The target is dihydrodipicolinate reductase from Enterobacterales.

Target sequence: MHDANIRVAIAGAGGRMGRQLIQAALALEGVQLGAALEREGSSLLGSDAGELAGAGKTGVTVQSSLDAVKDDFDVFIDFTRPEGTLNHLAFCRQHGKGW

Starting minibinder sequence: EKLEELLYIINIFPKESYIVIRAEIWKNKKKNEYIMYVYIVPADEDGEGFFEYYDEYYEIYYSYESDSLKEVEQEILKKVRELL

Predicted starting complex, target first:
């Protein structure tokens, strides 16, 4: 357990949940934004994560490589909307493909 | 059927840990309330969680209700800080 601030890396930084988590990380005591991530090919790469979230410039730029930021966080946070994840699982189960 | 609709699945991966923290945010269909359920999920060798059949195998570790989604989202980070 860290006695200092816990540094979070947030995946999907441009999505609604990602922006809200960035705002929360910037606002909460004991937490700081260590990294922000989007998929390769996203138009958001290189943007300032704080500006993306409407919270002002933070100096944390959106990146696509977890390896590039591996030393900047203690906790990695990934999220999905249920329709995306559930669709993949439901498709496999419905077709009886041995999962 | 369910009175709640699942809005988000959030998986939280502490470094060098044998657990994954999974949060689900649900919306109550009858009320303007959001419910977060937090699960502690075992991590595999690669640090990823065993998420198959998650609602059948994992007990709710913590839950939080609010009429504000923002408060629920903030609670995620507060809880992560407490657990780590």
């Amino acid at each position: 357990m860290h006695d200092a601030n816990i540094r979070v890396a947030i995946a999907g930084a441009g999505g609604r949940m990602g922006r809200q988590l960035i705002q929360a990380a910037l606002a909460l005591e004991g937490v700081q934004l260590g990294a922000a991530l989007e998929r390769e090919g996203s138009s958001l790469l290189g943007s300032d994560a704080g500006e993306l979230a409407g919270a002002g410039k933070t100096g944390v730029t959106v990146q696509s490589s977890l390896d590039a930021v591996k030393d900047d966080f203690d906790v990695f946070i990934d999220f999905t909307r249920p329709e995306g994840t559930l669709n993949h699982l439901a498709f496999c189960r419905q077709h009886g493909k041995g999962w | 059927e369910k009175l709640e609709e699942l809005l988000y699945i959030i998986n939280i991966f502490p470094k060098e840990s044998y657990i994954v923290i999974r949060a689900e945010i649900w919306k109550n269909k009858k009320k303007n309330e959001y419910i977060m359920y937090v699960y502690i999920v075992p991590a595999d060798e690669d640090g990823e969680g065993f998420f198959e059949y998650y609602d059948e195998y994992y007990e709710i570790y913590y839950s939080y209700e609010s009429d504000s989604l923002k408060e629920v989202e903030q609670e995620i980070l507060k809880k992560v800080r407490e657990l780590l």

All structures and effects described here are computed predictions, not measurements.

## Mutant 1

Changing binder aspartate 55 to glutamate is predicted to be neutral, so the starting design remains the baseline. This loop residue has no stable target contact as aspartate, and the longer glutamate only grazes target Arg93 and Gln94.

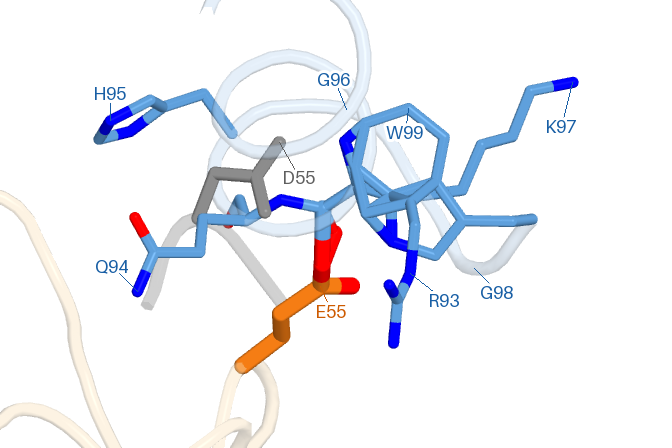
Aspartate 55 (gray, overlaid on the new pose) to glutamate (orange), with target residues Arg93 through Trp99 (blue). In every panel, a dashed line is a polar contact in that particular model; the discussion ignores those that don't recur across predictions.

## Mutant 2

With tyrosine 8 to lysine, isoleucine 9 to leucine, glutamate 82 to methionine and leucine 84 to isoleucine, the design is predicted to bind worse. Position 9, in the binder's first strand, loses its backbone hydrogen bond to target Thr80, while contacts at the other edited sites are unchanged. Weaker strand pairing is a plausible cause.

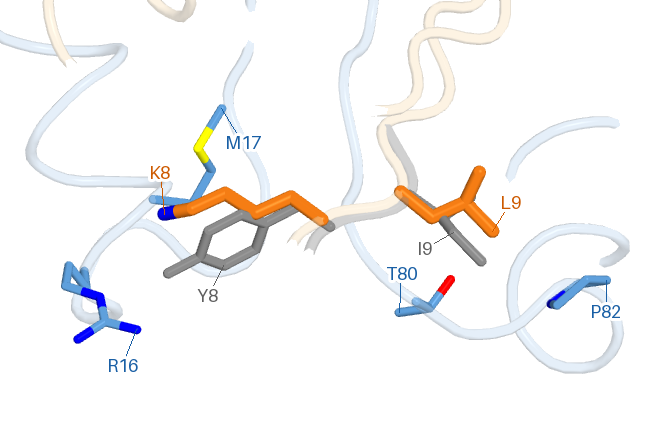
Isoleucine 9 to leucine and tyrosine 8 to lysine, near target Met17 and Thr80.

## Mutant 3

Valine 20 to lysine is predicted to be beneficial and enters the baseline. Neither side chain, on the binder's second strand, makes lasting contact with the target. The binder repositions, but the contacts do not explain the gain.

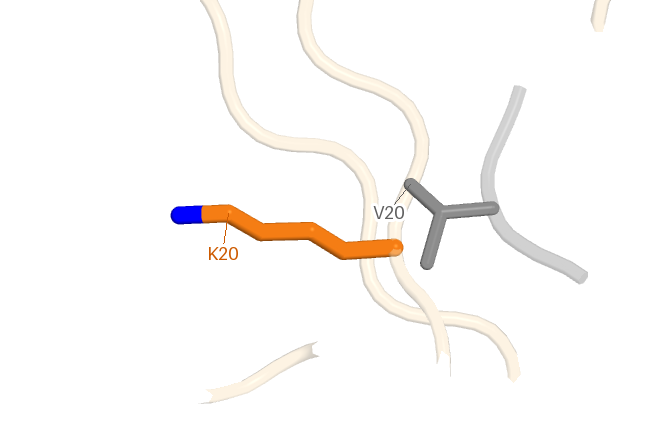
Valine 20 to lysine, with no target residue nearby.

## Mutant 4

Together, tyrosine 8 to histidine, asparagine 11 to histidine, phenylalanine 13 to leucine and glutamate 24 to leucine are predicted to be harmful. The first strand keeps its backbone hydrogen bonds, but binder position 8 loses target Arg81 and binder Leu84 loses target Ile6. Reduced packing may be responsible, though no edit is isolated.

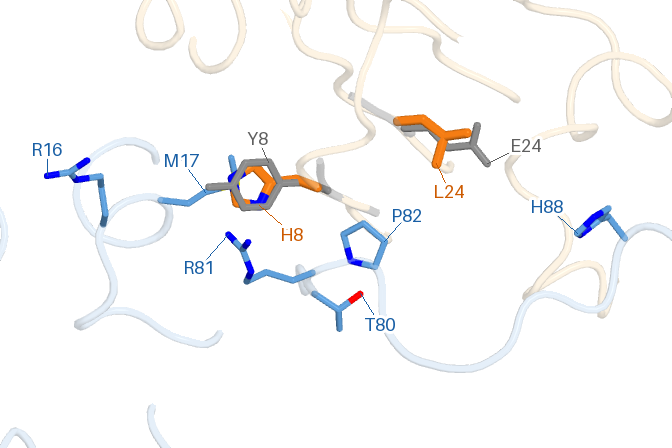
Tyrosine 8 to histidine and glutamate 24 to leucine, with target Met17, Arg81 and His88.

## Mutant 5

Leucine 69 to methionine is predicted to be harmless, and the baseline stands. This binder helix position trades a glancing contact with target Arg16 for one with Met17, apparently too peripheral to matter.

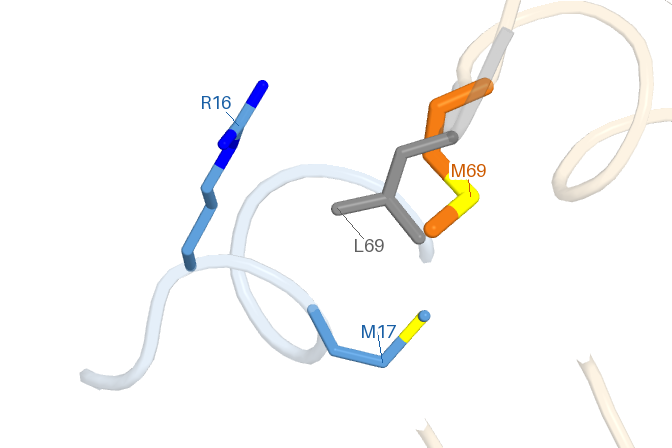
Leucine 69 to methionine, beside target Arg16 and Met17.

## Mutant 6

The mutant carrying tryptophan 26 to isoleucine is predicted to bind worse. Neither residue engages the target consistently, so direct contacts offer no explanation. The large ring may instead support the binder's fold around the second strand.

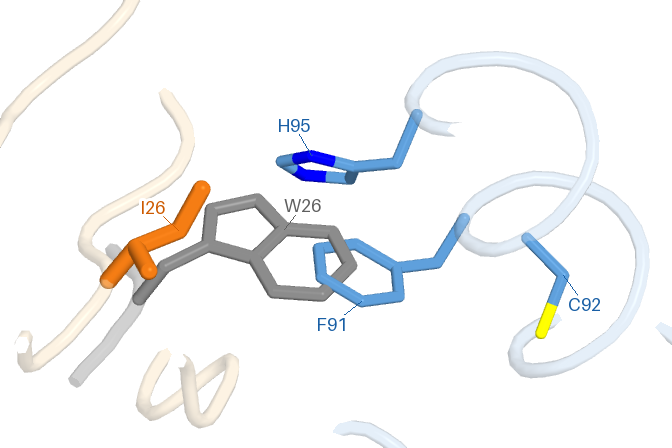
Tryptophan 26 to isoleucine, with target Phe91, Cys92 and His95.

## Mutant 7

Phenylalanine 13 to proline is predicted to be strongly deleterious. In the baseline, binder Phe13 both rests against target Phe76 and hydrogen-bonds to it backbone to backbone; the mutant cannot be placed reliably. Proline lacks an amide hydrogen and fits strands poorly, so it probably disrupts this pairing.

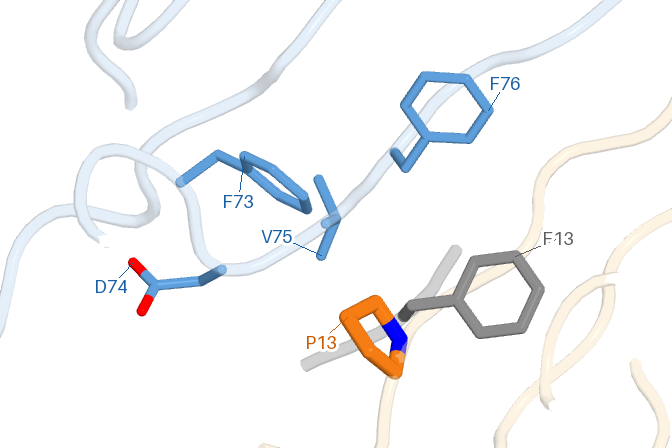
Phenylalanine 13 to proline, near target Phe73 through Phe76.

## Mutant 8

A mutant combining lysine 15 to glutamate, aspartate 46 to glutamine and tyrosine 58 to histidine is predicted to bind far worse. Of these binder loop residues, only Lys15 has substantial contacts, including hydrogen bonds to the backbone of target Lys70 and Phe73. Glutamate cannot donate those bonds, loses the Phe73 packing and brings negative charge beside target Asp74, making it the likeliest cause.

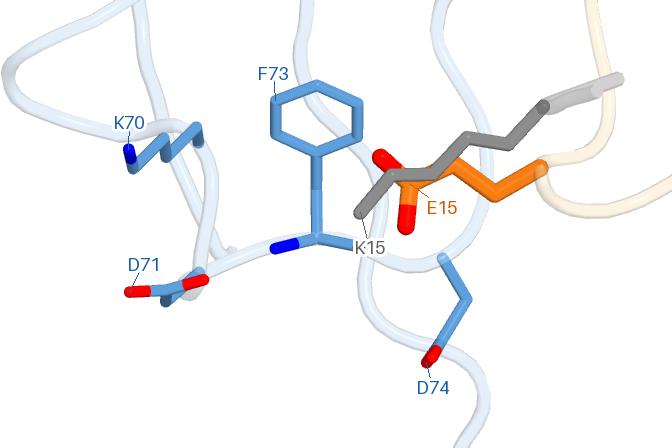
Lysine 15 to glutamate, among target Lys70, Asp71, Phe73 and Asp74.

## Mutant 9

Phenylalanine 13 to tryptophan, glutamate 24 to aspartate and lysine 70 to leucine are jointly predicted to be neutral and are not kept. Binder Trp13 preserves the backbone bond and packing with target Phe76 and reaches Asp78, suggesting room for a larger aromatic ring. Binder Leu70 gains packing against target Gln23 and Ala24, but helix contacts lost elsewhere may offset this.

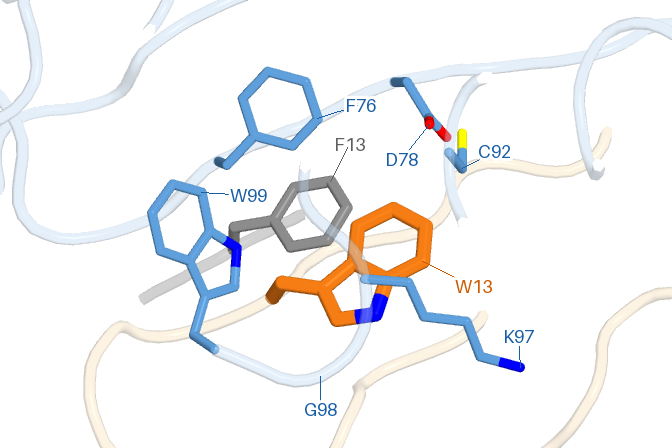
Phenylalanine 13 to tryptophan, near target Phe76, Asp78 and Trp99.

## Mutant 10

The set of phenylalanine 13 to leucine, glutamate 56 to alanine, leucine 77 to isoleucine and arginine 81 to methionine is predicted to be deleterious. Binder position 77 moves from target Ala24, Ala25 and Leu28 to Met17, Gln20 and Leu21, and binder Met81 occupies the vacated patch. The helix appears to slide into a poorer register, in which binder Val80 no longer meets target Val75.

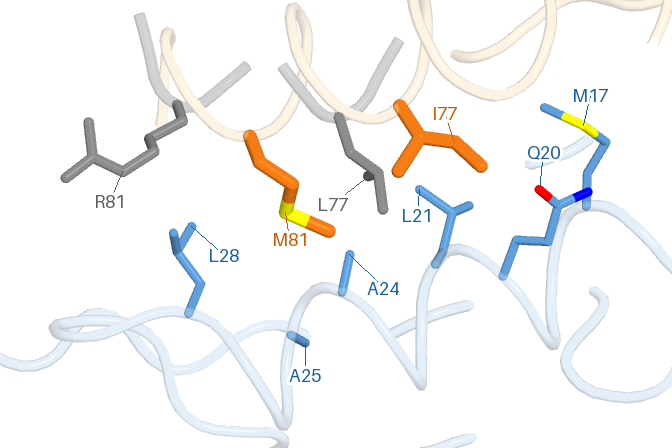
Leucine 77 to isoleucine and arginine 81 to methionine, along target Met17, Leu21, Ala24 and Leu28.

## Mutant 11

With leucine 6 to lysine, arginine 22 to tyrosine and glutamate 48 to proline, the design is predicted to bind about as well, leaving the baseline unchanged. Binder Lys6 still lies against target Pro82, presumably through its aliphatic stem. The other two sites form no persistent target contact.

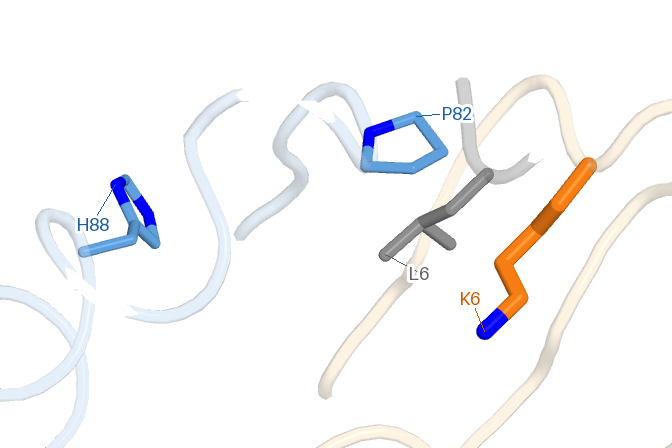
Leucine 6 to lysine, beside target Pro82 and His88.

## Mutant 12

Isoleucine 10 to leucine, tyrosine 57 to glutamate and leucine 69 to methionine are predicted to be neutral as a group and are not adopted. Binder Leu10 retains target Phe79 and adds Leu21. This hydrophobic site seems to accept either isomer.

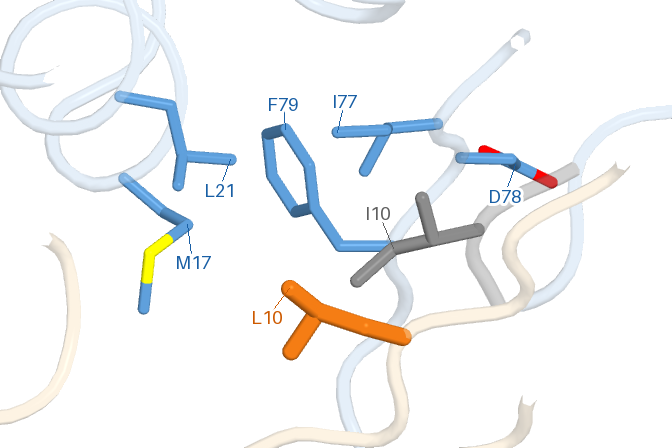
Isoleucine 10 to leucine, near target Leu21 and Phe79.

## Mutant 13

Combining leucine 6 to tryptophan, lysine 15 to arginine and valine 80 to tryptophan is predicted to be harmful. Binder Trp6 keeps target Pro82, and binder Arg15 preserves lysine's hydrogen bonds. Binder Trp80 reaches target Ile6, while binder Leu77 and Leu84 lose target Ala25 and Ile6, respectively. The bulky ring may displace the helix, although the other edits could contribute.

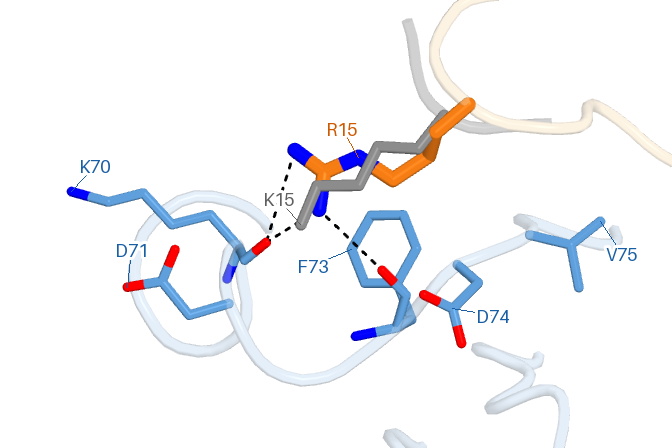
Lysine 15 to arginine, with target Lys70, Phe73 and Asp74.

## Mutant 14

Lysine 2 to proline, isoleucine 10 to leucine, glutamate 48 to asparagine and glutamate 73 to leucine yield a design predicted to bind better, and all four join the baseline. Binder Leu73 keeps target Met17 and Gln20 and adds Leu21, a largely nonpolar patch that plausibly suits leucine better than a carboxylate. Binder Pro2 also gains a contact, with target Phe91, so the benefit may be shared.

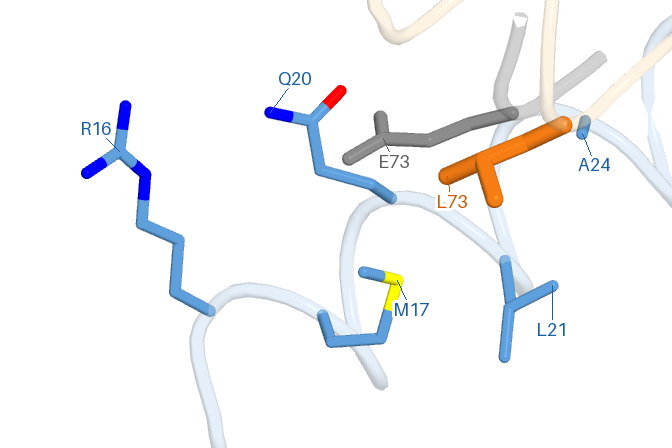
Glutamate 73 to leucine, facing target Met17, Gln20 and Leu21.

## Mutant 15

Proline 2 to glutamate, lysine 15 to valine, isoleucine 25 to methionine and phenylalanine 51 to glutamine are together predicted to be deleterious. Binder Glu2 loses target Phe91, and the binder's Val15 side chain cannot hydrogen-bond to the backbone of target Lys70 and Phe73. These losses may outweigh new packing between binder Met25 and target Met17.

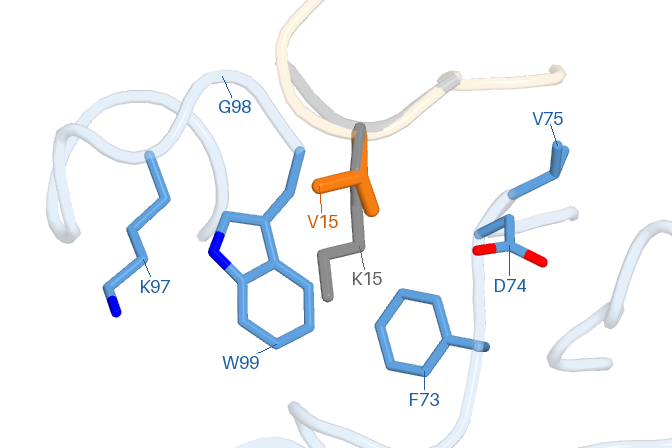
Lysine 15 to valine, near target Phe73 and Asp74.

## Mutant 16

A design with leucine 6 to histidine, isoleucine 9 to tryptophan, phenylalanine 13 to leucine and lysine 15 to glutamate is predicted to bind worse. The three edited strand positions keep their contacts. Binder Glu15 again forfeits the hydrogen bonds to target Lys70 and Phe73, a likely but unproven cause.

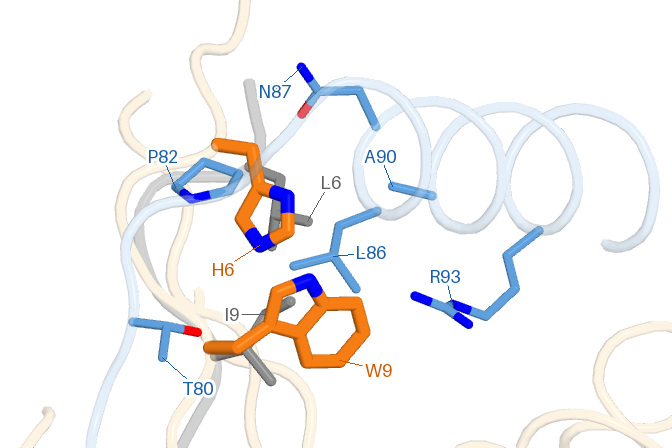
Isoleucine 9 to tryptophan and leucine 6 to histidine, with target Thr80 and Pro82.

## Mutant 17

Leucine 7 to glutamine is predicted to be harmless but is not retained. Both side chains only skim target Thr80, Arg81 and Pro82, which may explain why this first-strand position tolerates a polar residue.

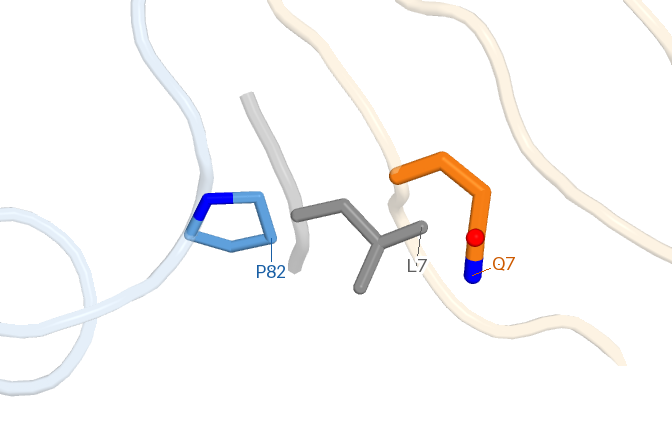
Leucine 7 to glutamine, beside target Pro82.

## Mutant 18

In combination, tyrosine 58 to arginine, isoleucine 60 to leucine and leucine 73 to valine are predicted to be helpful and are carried forward. Binder Val73 keeps target Met17, Gln20 and Leu21, while the other edited sites lack stable target contacts. Binder Leu10, Leu69 and Leu84 gain packing with target Leu21, Gln20 and Ile6, respectively. The smaller valine may let the helix settle closer, though its effect is not isolated.

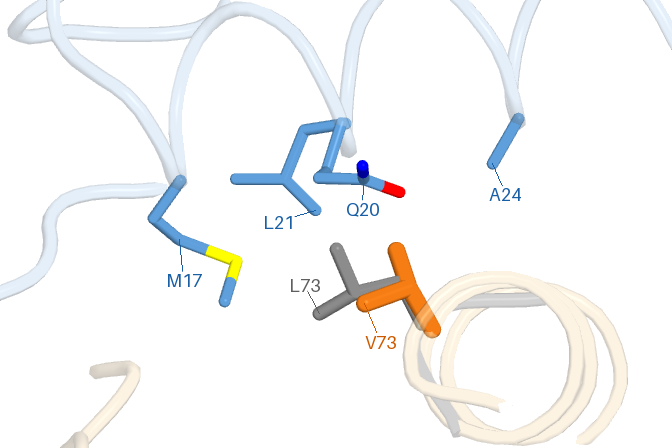
Leucine 73 to valine, facing target Met17, Gln20, Leu21 and Ala24.

## Final design and target preferences

Mutant 18 is the best design and is predicted to bind far better than the start, with a confidently modelled interface. It carries Pro2, Leu10, Lys20, Asn48, Arg58, Leu60 and Val73.

Final sequence: EPLEELLYILNIFPKESYIKIRAEIWKNKKKNEYIMYVYIVPADEDGNGFFEYYDEYRELYYSYESDSLKEVVQEILKKVRELL

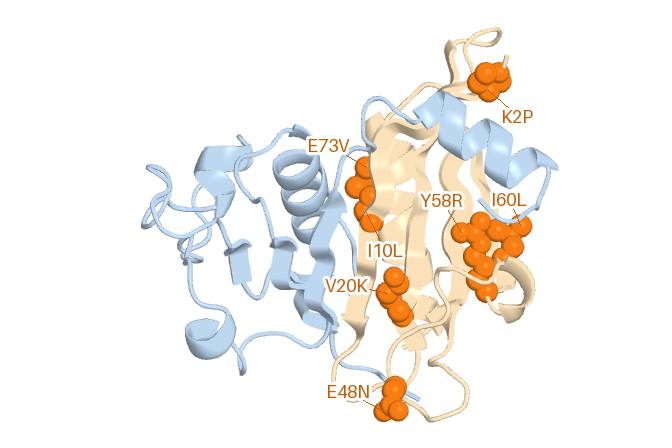
The final complex, with the target pale blue, the binder pale orange and side chains that differ from the start as orange spheres.

The predictions favor a binder strand whose positions 9, 11 and 13 pair with the backbone of target Thr80, Asp78 and Phe76. Aliphatic side chains at binder positions 10 and 12 cover target Phe79 and Ile77. An aromatic residue appears to suit binder position 13, where leucine occurs only in combinations predicted to bind worse. Lysine is favored at binder position 15, donating hydrogen bonds to the target loop; every mutant replacing it fares worse, though always alongside other edits.

On the binder helix, the predictions favor valine or leucine at 73 against target Met17 and Leu21, with binder Leu77, Val80, Arg81 and Leu84 preserved. Binder Lys20 and Trp26 are also favored despite lacking steady target contacts. The clearest thing to avoid is proline at binder position 13, followed by an acidic residue at 15 and, more tentatively, edits that crowd or slide the helix.